# A nanobody against a cyclophilin-like domain

A tryptophan stood out in this site, set in a loop beside a proline and near strands bearing tyrosines and acidic residues. The target was a cyclophilin-like domain-containing protein from Sphingomonadaceae, and the binder was a nanobody. All structures and outcomes here were computed rather than measured, and real binding may differ.

Target sequence: MMTVEIVSGSRSWTVQMNDGPAARDFLAQLPLTLILKDYGGNEKIADLPHPLTRESAPEAVTPQAGDVAFYAPWGNLAIFYRDGHHSPGLIRLGQLRGDAAKFAGTEPLSVTIRRAERSE

Starting nanobody, numbered sequentially along the chain: QVQLQESGGGLVQAGGSLRLTCALSERITSRIALGWFRQPPGKEREFVASLVWNSGWTHYTDSVKGRFTISRDNAENTLYLQMNSLKTEDTAVYYCAANARYLVEDPELYDYWGQGTQVTVSS

Co-folded model of the target and the binder:
Amino acid sequence: MMTVEIVSGSRSWTVQMNDGPAARDFLAQLPLTLILKDYGGNEKIADLPHPLTRESAPEAVTPQAGDVAFYAPWGNLAIFYRDGHHSPGLIRLGQLRGDAAKFAGTEPLSVTIRRAERSE
Amino acid sequence: QVQLQESGGGLVQAGGSLRLTCALSERITSRIALGWFRQPPGKEREFVASLVWNSGWTHYTDSVKGRFTISRDNAENTLYLQMNSLKTEDTAVYYCAANARYLVEDPELYDYWGQGTQVTVSS
Repeated sequence: MMTVEIVSGSRSWTVQMNDGPAARDFLAQLPLTLILKDYGGNEKIADLPHPLTRESAPEAVTPQAGDVAFYAPWGNLAIFYRDGHHSPGLIRLGQLRGDAAKFAGTEPLSVTIRRAERSE
Repeated sequence: QVQLQESGGGLVQAGGSLRLTCALSERITSRIALGWFRQPPGKEREFVASLVWNSGWTHYTDSVKGRFTISRDNAENTLYLQMNSLKTEDTAVYYCAANARYLVEDPELYDYWGQGTQVTVSS
């Protein structure tokens, strides 16, 4: 299973990616530099440069804190630091390791997202 | 501040069709979802269909799939609900709603609402 790092200055987060078709599409776009903006007090979002496939995706997902997801109707990455609402068109890509609450706050967050190197 | 006005309701026999219209007071220029909800007699308001204005992406409750079509006309600033193969169970006041974050089914997540239009389906 592949992991991804999200880095902002001295802060970093690790994402455990699932093995779905959308997650593979997301990995193919990395590395990315994005400005994550708070949305609704429960997630940070940024548009992706290319849409992800909906192949094999469920019709809807109810996101939980820690979920890293793609919202197909807008074409954005969504990182949930609190639980969200049942959302048609939302596709789960992976899970943050550790405390998702570190994403909370109203300030935009400039990040680099990249594949993690394998460790021994 | 978007005002919504529904029209097109009325009395129709089962198996018939109606087209509901929702006129928007302002042009939609942002990424929002709009939806149709209905309140059957004596029941709570329930989700029917939703649409993302800019992309045209749609979502329907299971009971109306294949019978109802949500659409919009950007030039006329109007949301539509085409209702075909109507059943007596479709009898309700139909409401247009706007300004949701996502294509959500929860009415509490929509900021603006119309006054409703009555649809009555007789057997």

Every edit was made in the nanobody, and each mutant was built on the current lead, initially the starting design.

## The target's prolines and Glu43 strand

Adding p.Trp57Phe and p.Leu103Met was predicted to make binding tighter. In CDR2, Phe57 kept the tryptophan's packing against target Arg54, Pro73 and Gly89. In CDR3, Met103 retained a backbone hydrogen bond to target Tyr71 and also reached Pro88, perhaps through its longer, flexible side chain. Neither edit could be credited alone, and both entered the current lead.

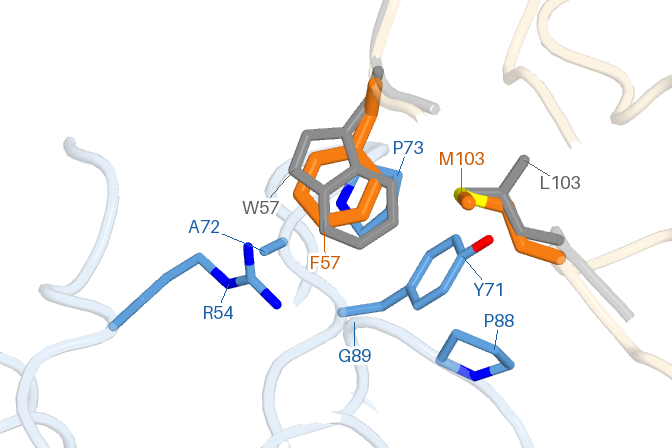
Edits p.Trp57Phe and p.Leu103Met near target Arg54, Tyr71, Pro73 and Pro88, with old side chains gray, new ones orange and target residues blue. Only one of the repeated predictions is pictured each time, with dashes for its possible hydrogen bonds; the text counts only contacts that most of the models share.

Against the current lead, the p.Arg31Ile and p.Arg101Tyr mutant lost heavily on predicted affinity. Arg31 in CDR1 had formed a salt bridge with target Asp47, and Arg101 in CDR3 had paired with Glu43. Neither replacement carried a charge, and the mutant could not be placed reliably.

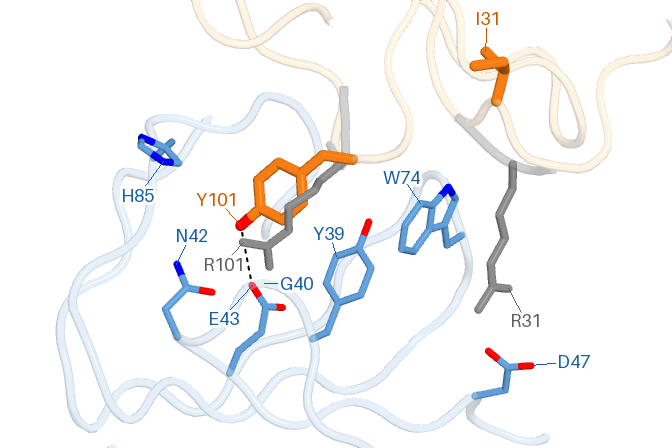
Edits p.Arg31Ile and p.Arg101Tyr with target Tyr39, Glu43, Asp47 and Trp74.

Together, p.Phe57Asn and p.Leu109Val were expected to weaken the complex. A small amide replaced the ring on target Pro73, while the CDR3 leucine against target His85 was shortened. Lost packing was plausible, but the binding geometry was uncertain.

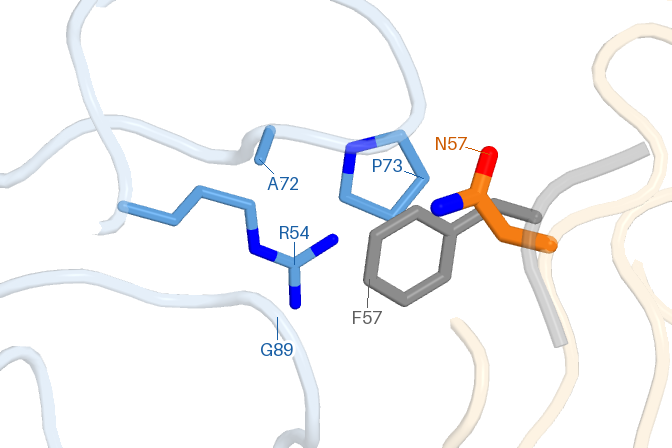
Edit p.Phe57Asn with target Arg54, Pro73 and Gly89.

In silico, p.Phe57Leu with p.Tyr102Leu lowered affinity sharply. Tyr102 in CDR3 had hydrogen-bonded to target Glu43 and lain against Tyr71, Trp74 and Ser87. Both edited positions lost their rings, and no dependable arrangement emerged.

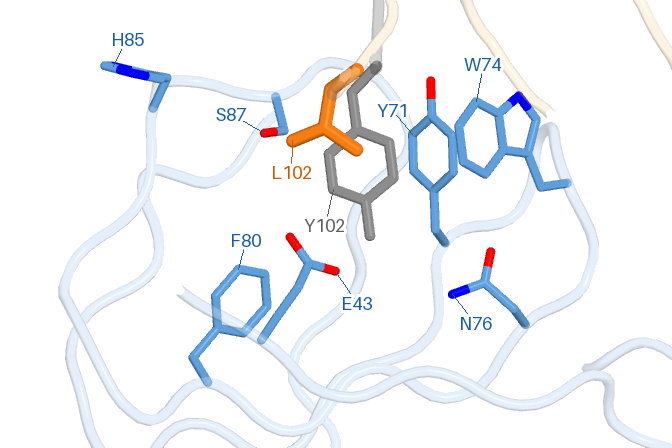
Edit p.Tyr102Leu with target Glu43, Tyr71, Trp74 and Ser87.

The predicted consequence of p.His59Lys and p.Tyr102Phe was greatly weakened binding. His59 in CDR2 had touched target Glu59 and Pro88. Phe102 kept a ring but lacked the hydroxyl that bonded to target Glu43, a possible cause, though the paired edit and an unresolved pose left this open.

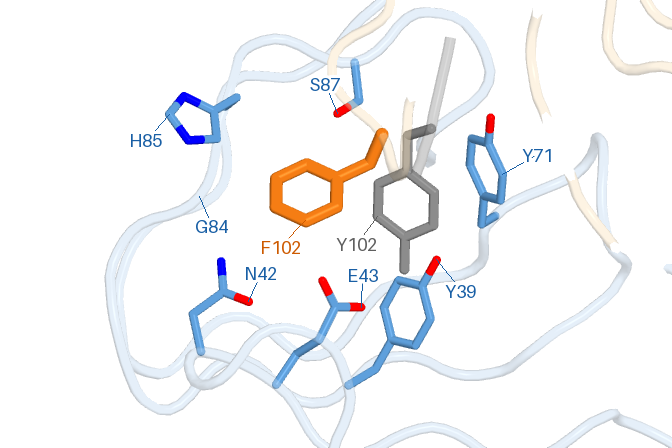
Edit p.Tyr102Phe, laid onto the earlier design's pose, with target Tyr39, Glu43 and Tyr71.

## The target's histidine loop

Adding p.Val104Phe and p.Glu105Ile was expected to tighten binding. The original CDR3 residues had only grazed the target loop from His85 to Pro88. Now Phe104 rested against His85 and Ile105 against His86, suggesting that this loop suited larger nonpolar surfaces. Although nanobody His59 lost its hydrogen bond to target Glu59, the pair joined the current lead.

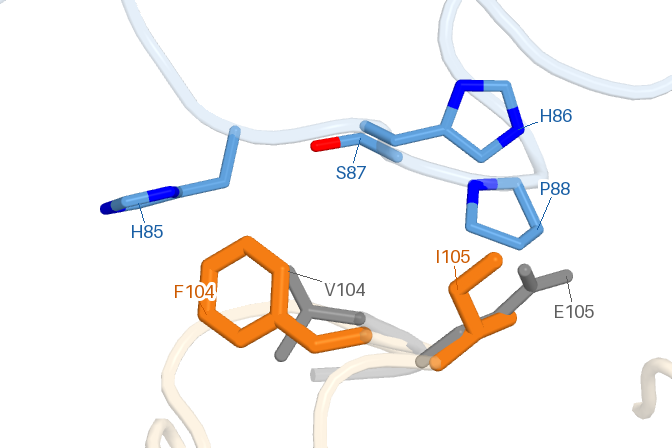
Edits p.Val104Phe and p.Glu105Ile with target His85, His86, Ser87 and Pro88.

The p.Phe104Tyr mutant roughly tied with the current lead on computed affinity. Either ring packed against target His85, and the hydroxyl found no partner on the target. Phe104 stayed.

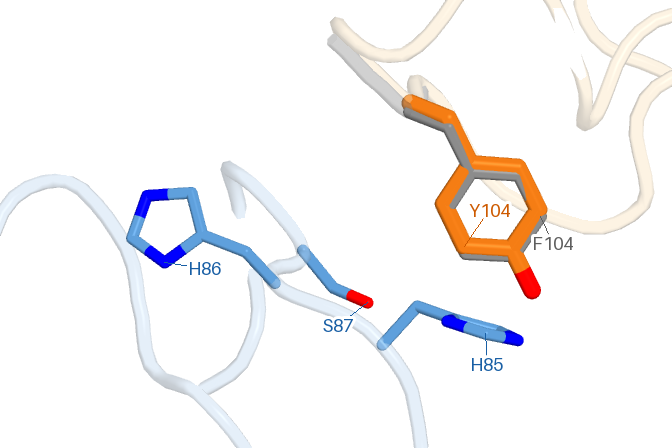
Edit p.Phe104Tyr with target His85, His86 and Ser87.

## Around target Pro73 and Trp74

On its own, p.Phe57Leu was expected to weaken the complex greatly. Leucine still touched target Ala72 and Pro73 but no longer reached Arg54, and nanobody Arg31 lost its backbone hydrogen bond with target Trp74. A broad, flat ring apparently mattered here beyond hydrophobicity alone.

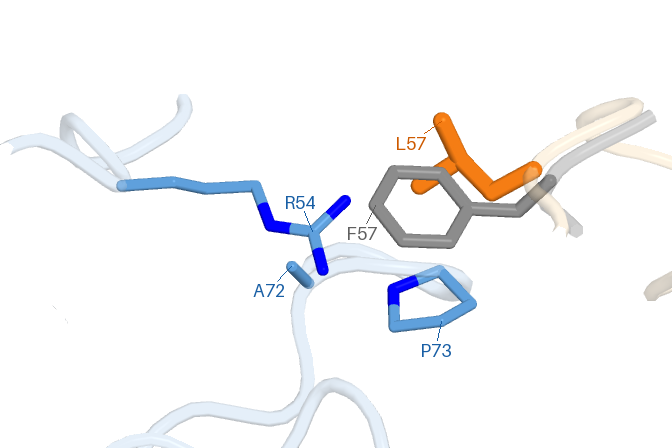
Edit p.Phe57Leu with target Arg54, Ala72 and Pro73.

In silico, p.Arg31Leu with p.Phe57Trp lowered affinity. Leu31 kept the packing on target Trp74 but gave up the hydrogen bond there and the salt bridge to Asp47. Trp57 covered target Arg54, Pro73 and Gly89, as it had originally. The lost salt bridge was a reasonable suspect, but it was not isolated.

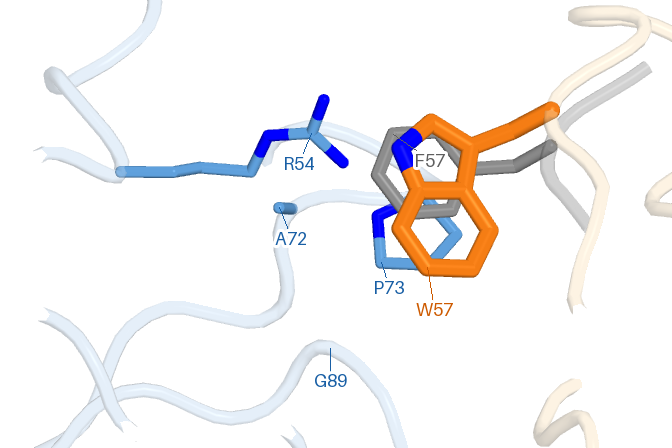
Edit p.Phe57Trp with target Arg54, Ala72, Pro73 and Gly89.

## Target Tyr39 and its neighbours

The modelled consequence of p.Arg101Asp was greatly strengthened binding. Arginine had packed on target Tyr39 and Gly40 and hydrogen-bonded to Gly40 and Asn42. Aspartate touched only Tyr39, but added a hydrogen bond to it. Elsewhere, nanobody Tyr102 regained contact with target Trp74, and nanobody Phe57 reached Pro88 and Gly89. The shorter side chain may have let the loops settle better, although the contacts did not fully explain so large a gain near acidic Glu43. This mutant became the current lead.

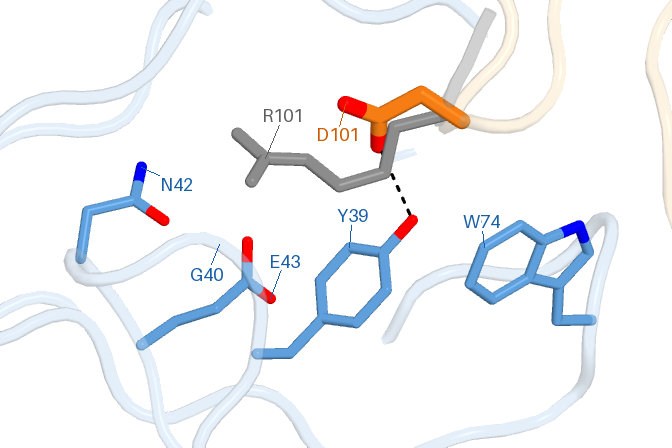
Edit p.Arg101Asp with target Tyr39, Gly40, Asn42, Glu43 and Trp74.

Adding p.Tyr102Asp was predicted to make binding far weaker. The tyrosine had been hydrogen-bonding to target Glu43 and Asn76 while packing against Tyr71 and Trp74. Aspartate probably filled too little of that space and repelled Glu43, though no trustworthy pose was available to show it.

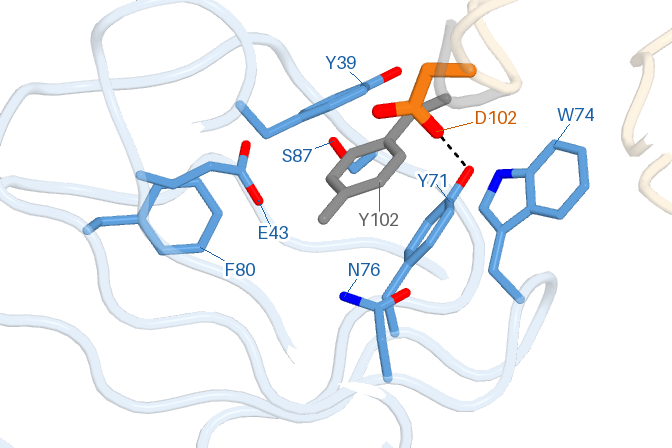
Edit p.Tyr102Asp with target Glu43, Tyr71, Trp74 and Asn76.

The p.Arg31Met and p.Phe104Pro mutant fell far behind the current lead on predicted affinity. Methionine could not form a salt bridge with target Asp47, while proline removed the aromatic ring on target His85 and may have distorted CDR3. The mutant's placement remained unclear.

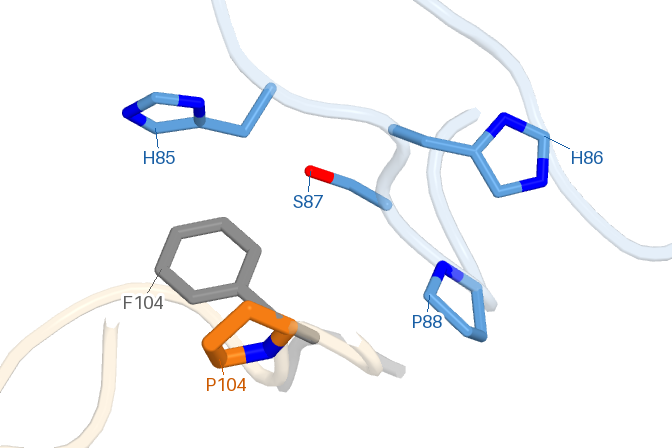
Edit p.Phe104Pro with target His85, His86, Ser87 and Pro88.

The pair p.Tyr102Lys and p.Ile105Leu was expected to leave the complex about as stable. Lys102 replaced tyrosine's hydrogen bonds with a salt bridge to target Glu43 and lay against Tyr39, Tyr71 and Trp74. Leu105 kept target Pro88 but lost His86. Position 102 therefore seemed to need reach and a hydrogen-bond donor more than a ring, which also fitted the leucine, phenylalanine and aspartate mutants. Neither edit was kept.

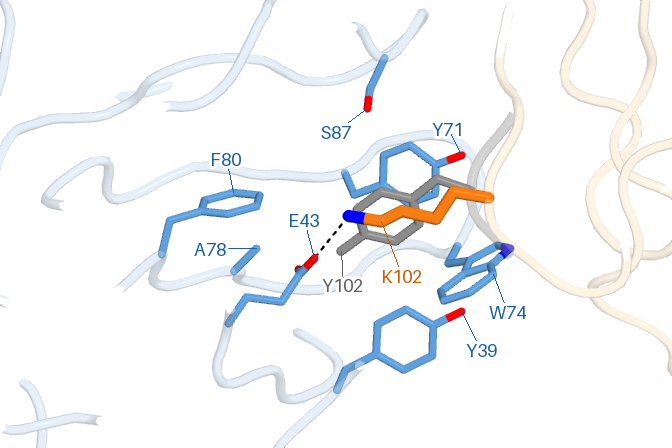
Edit p.Tyr102Lys with target Tyr39, Glu43, Tyr71 and Trp74.

In silico, p.Arg31Leu with p.Asp101Trp reduced affinity steeply. Trp101 spread across target Tyr39, Ile45, Tyr71 and Trp74, but lost the hydrogen bond to Tyr39. Leu31 made no lasting contact, and nanobody Tyr102 parted from target Trp74 and Asn76. The bulky ring may have displaced its neighbours, but the loss of Arg31 could also have been responsible.

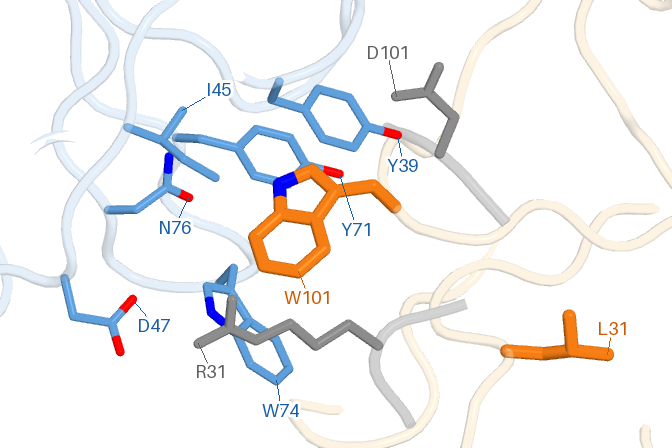
Edits p.Arg31Leu and p.Asp101Trp with target Tyr39, Ile45, Asp47 and Trp74.

## CDR2 against target Pro73 and Pro88

The computed consequence of p.Ser55Tyr and p.Phe57Asn was much weaker binding. Ser55 had hydrogen-bonded to the backbone of target Pro73, where tyrosine might have been too large, and Asn57 removed the ring packed on that proline. The mutant had no convincing placement.

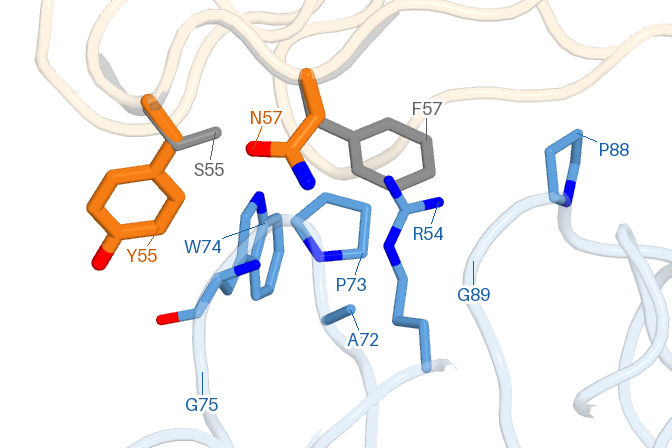
Edits p.Ser55Tyr and p.Phe57Asn, laid onto the earlier design's pose, with target Arg54, Pro73 and Trp74.

Adding p.His59Ile was predicted to weaken binding. Isoleucine kept histidine's contact with target Pro88 but lost Glu59, and nanobody Phe57 and Ile105 both drew away from Pro88. A flat, polar ring seemed better suited to lying between the acid and the proline.

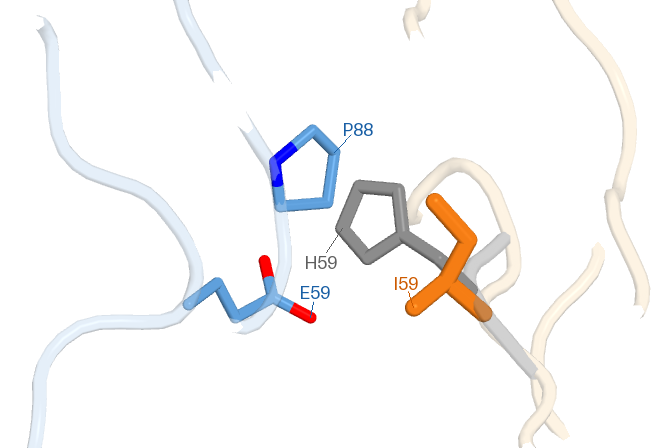
Edit p.His59Ile with target Glu59 and Pro88.

## The resulting complex

The best design carried p.Trp57Phe, p.Arg101Asp, p.Leu103Met, p.Val104Phe and p.Glu105Ile. Its interface was modelled with confidence, and its predicted binding was far stronger than the starting nanobody's.

Final sequence: QVQLQESGGGLVQAGGSLRLTCALSERITSRIALGWFRQPPGKEREFVASLVWNSGFTHYTDSVKGRFTISRDNAENTLYLQMNSLKTEDTAVYYCAANADYMFIDPELYDYWGQGTQVTVSS

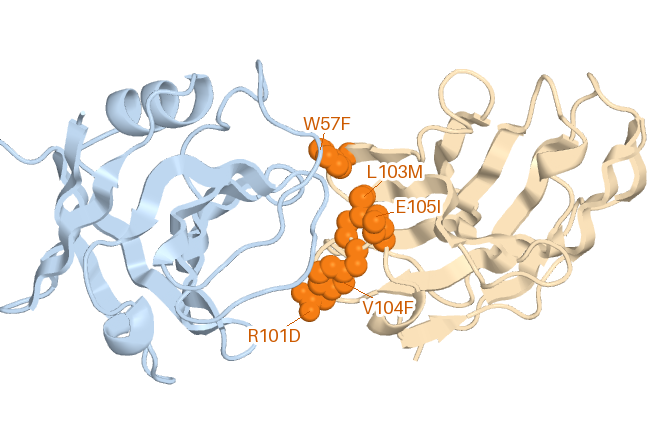
The whole final complex, with the target pale blue, the binder pale orange and side chains that differ from the start as orange spheres.

## What the target wanted

In CDR3, the predictions favored a short aspartate at 101, hydrogen-bonded to target Tyr39, and a long donor at 102 that reached Glu43 past Tyr71 and Trp74. Tyrosine served there, as did lysine in a paired edit. Methionine at 103, an aromatic ring at 104, isoleucine at 105 and the original Leu109 covered the target's His85 to Pro88 loop.

In CDR2, they favored an aromatic ring at 57 over target Arg54 and Pro73, and histidine at 59 between target Glu59 and Pro88. Keeping Ser55 on the target's Pro73 backbone and CDR1's Arg31 on Asp47 and Trp74 also looked preferable, although both were only replaced in paired edits. Framework Lys65, which formed a salt bridge with target Glu59, went untested.

The clearest things to avoid were leucine at 57, isoleucine at 59 and aspartate at 102. The same acid that greatly improved predicted binding at 101 greatly weakened it one position later.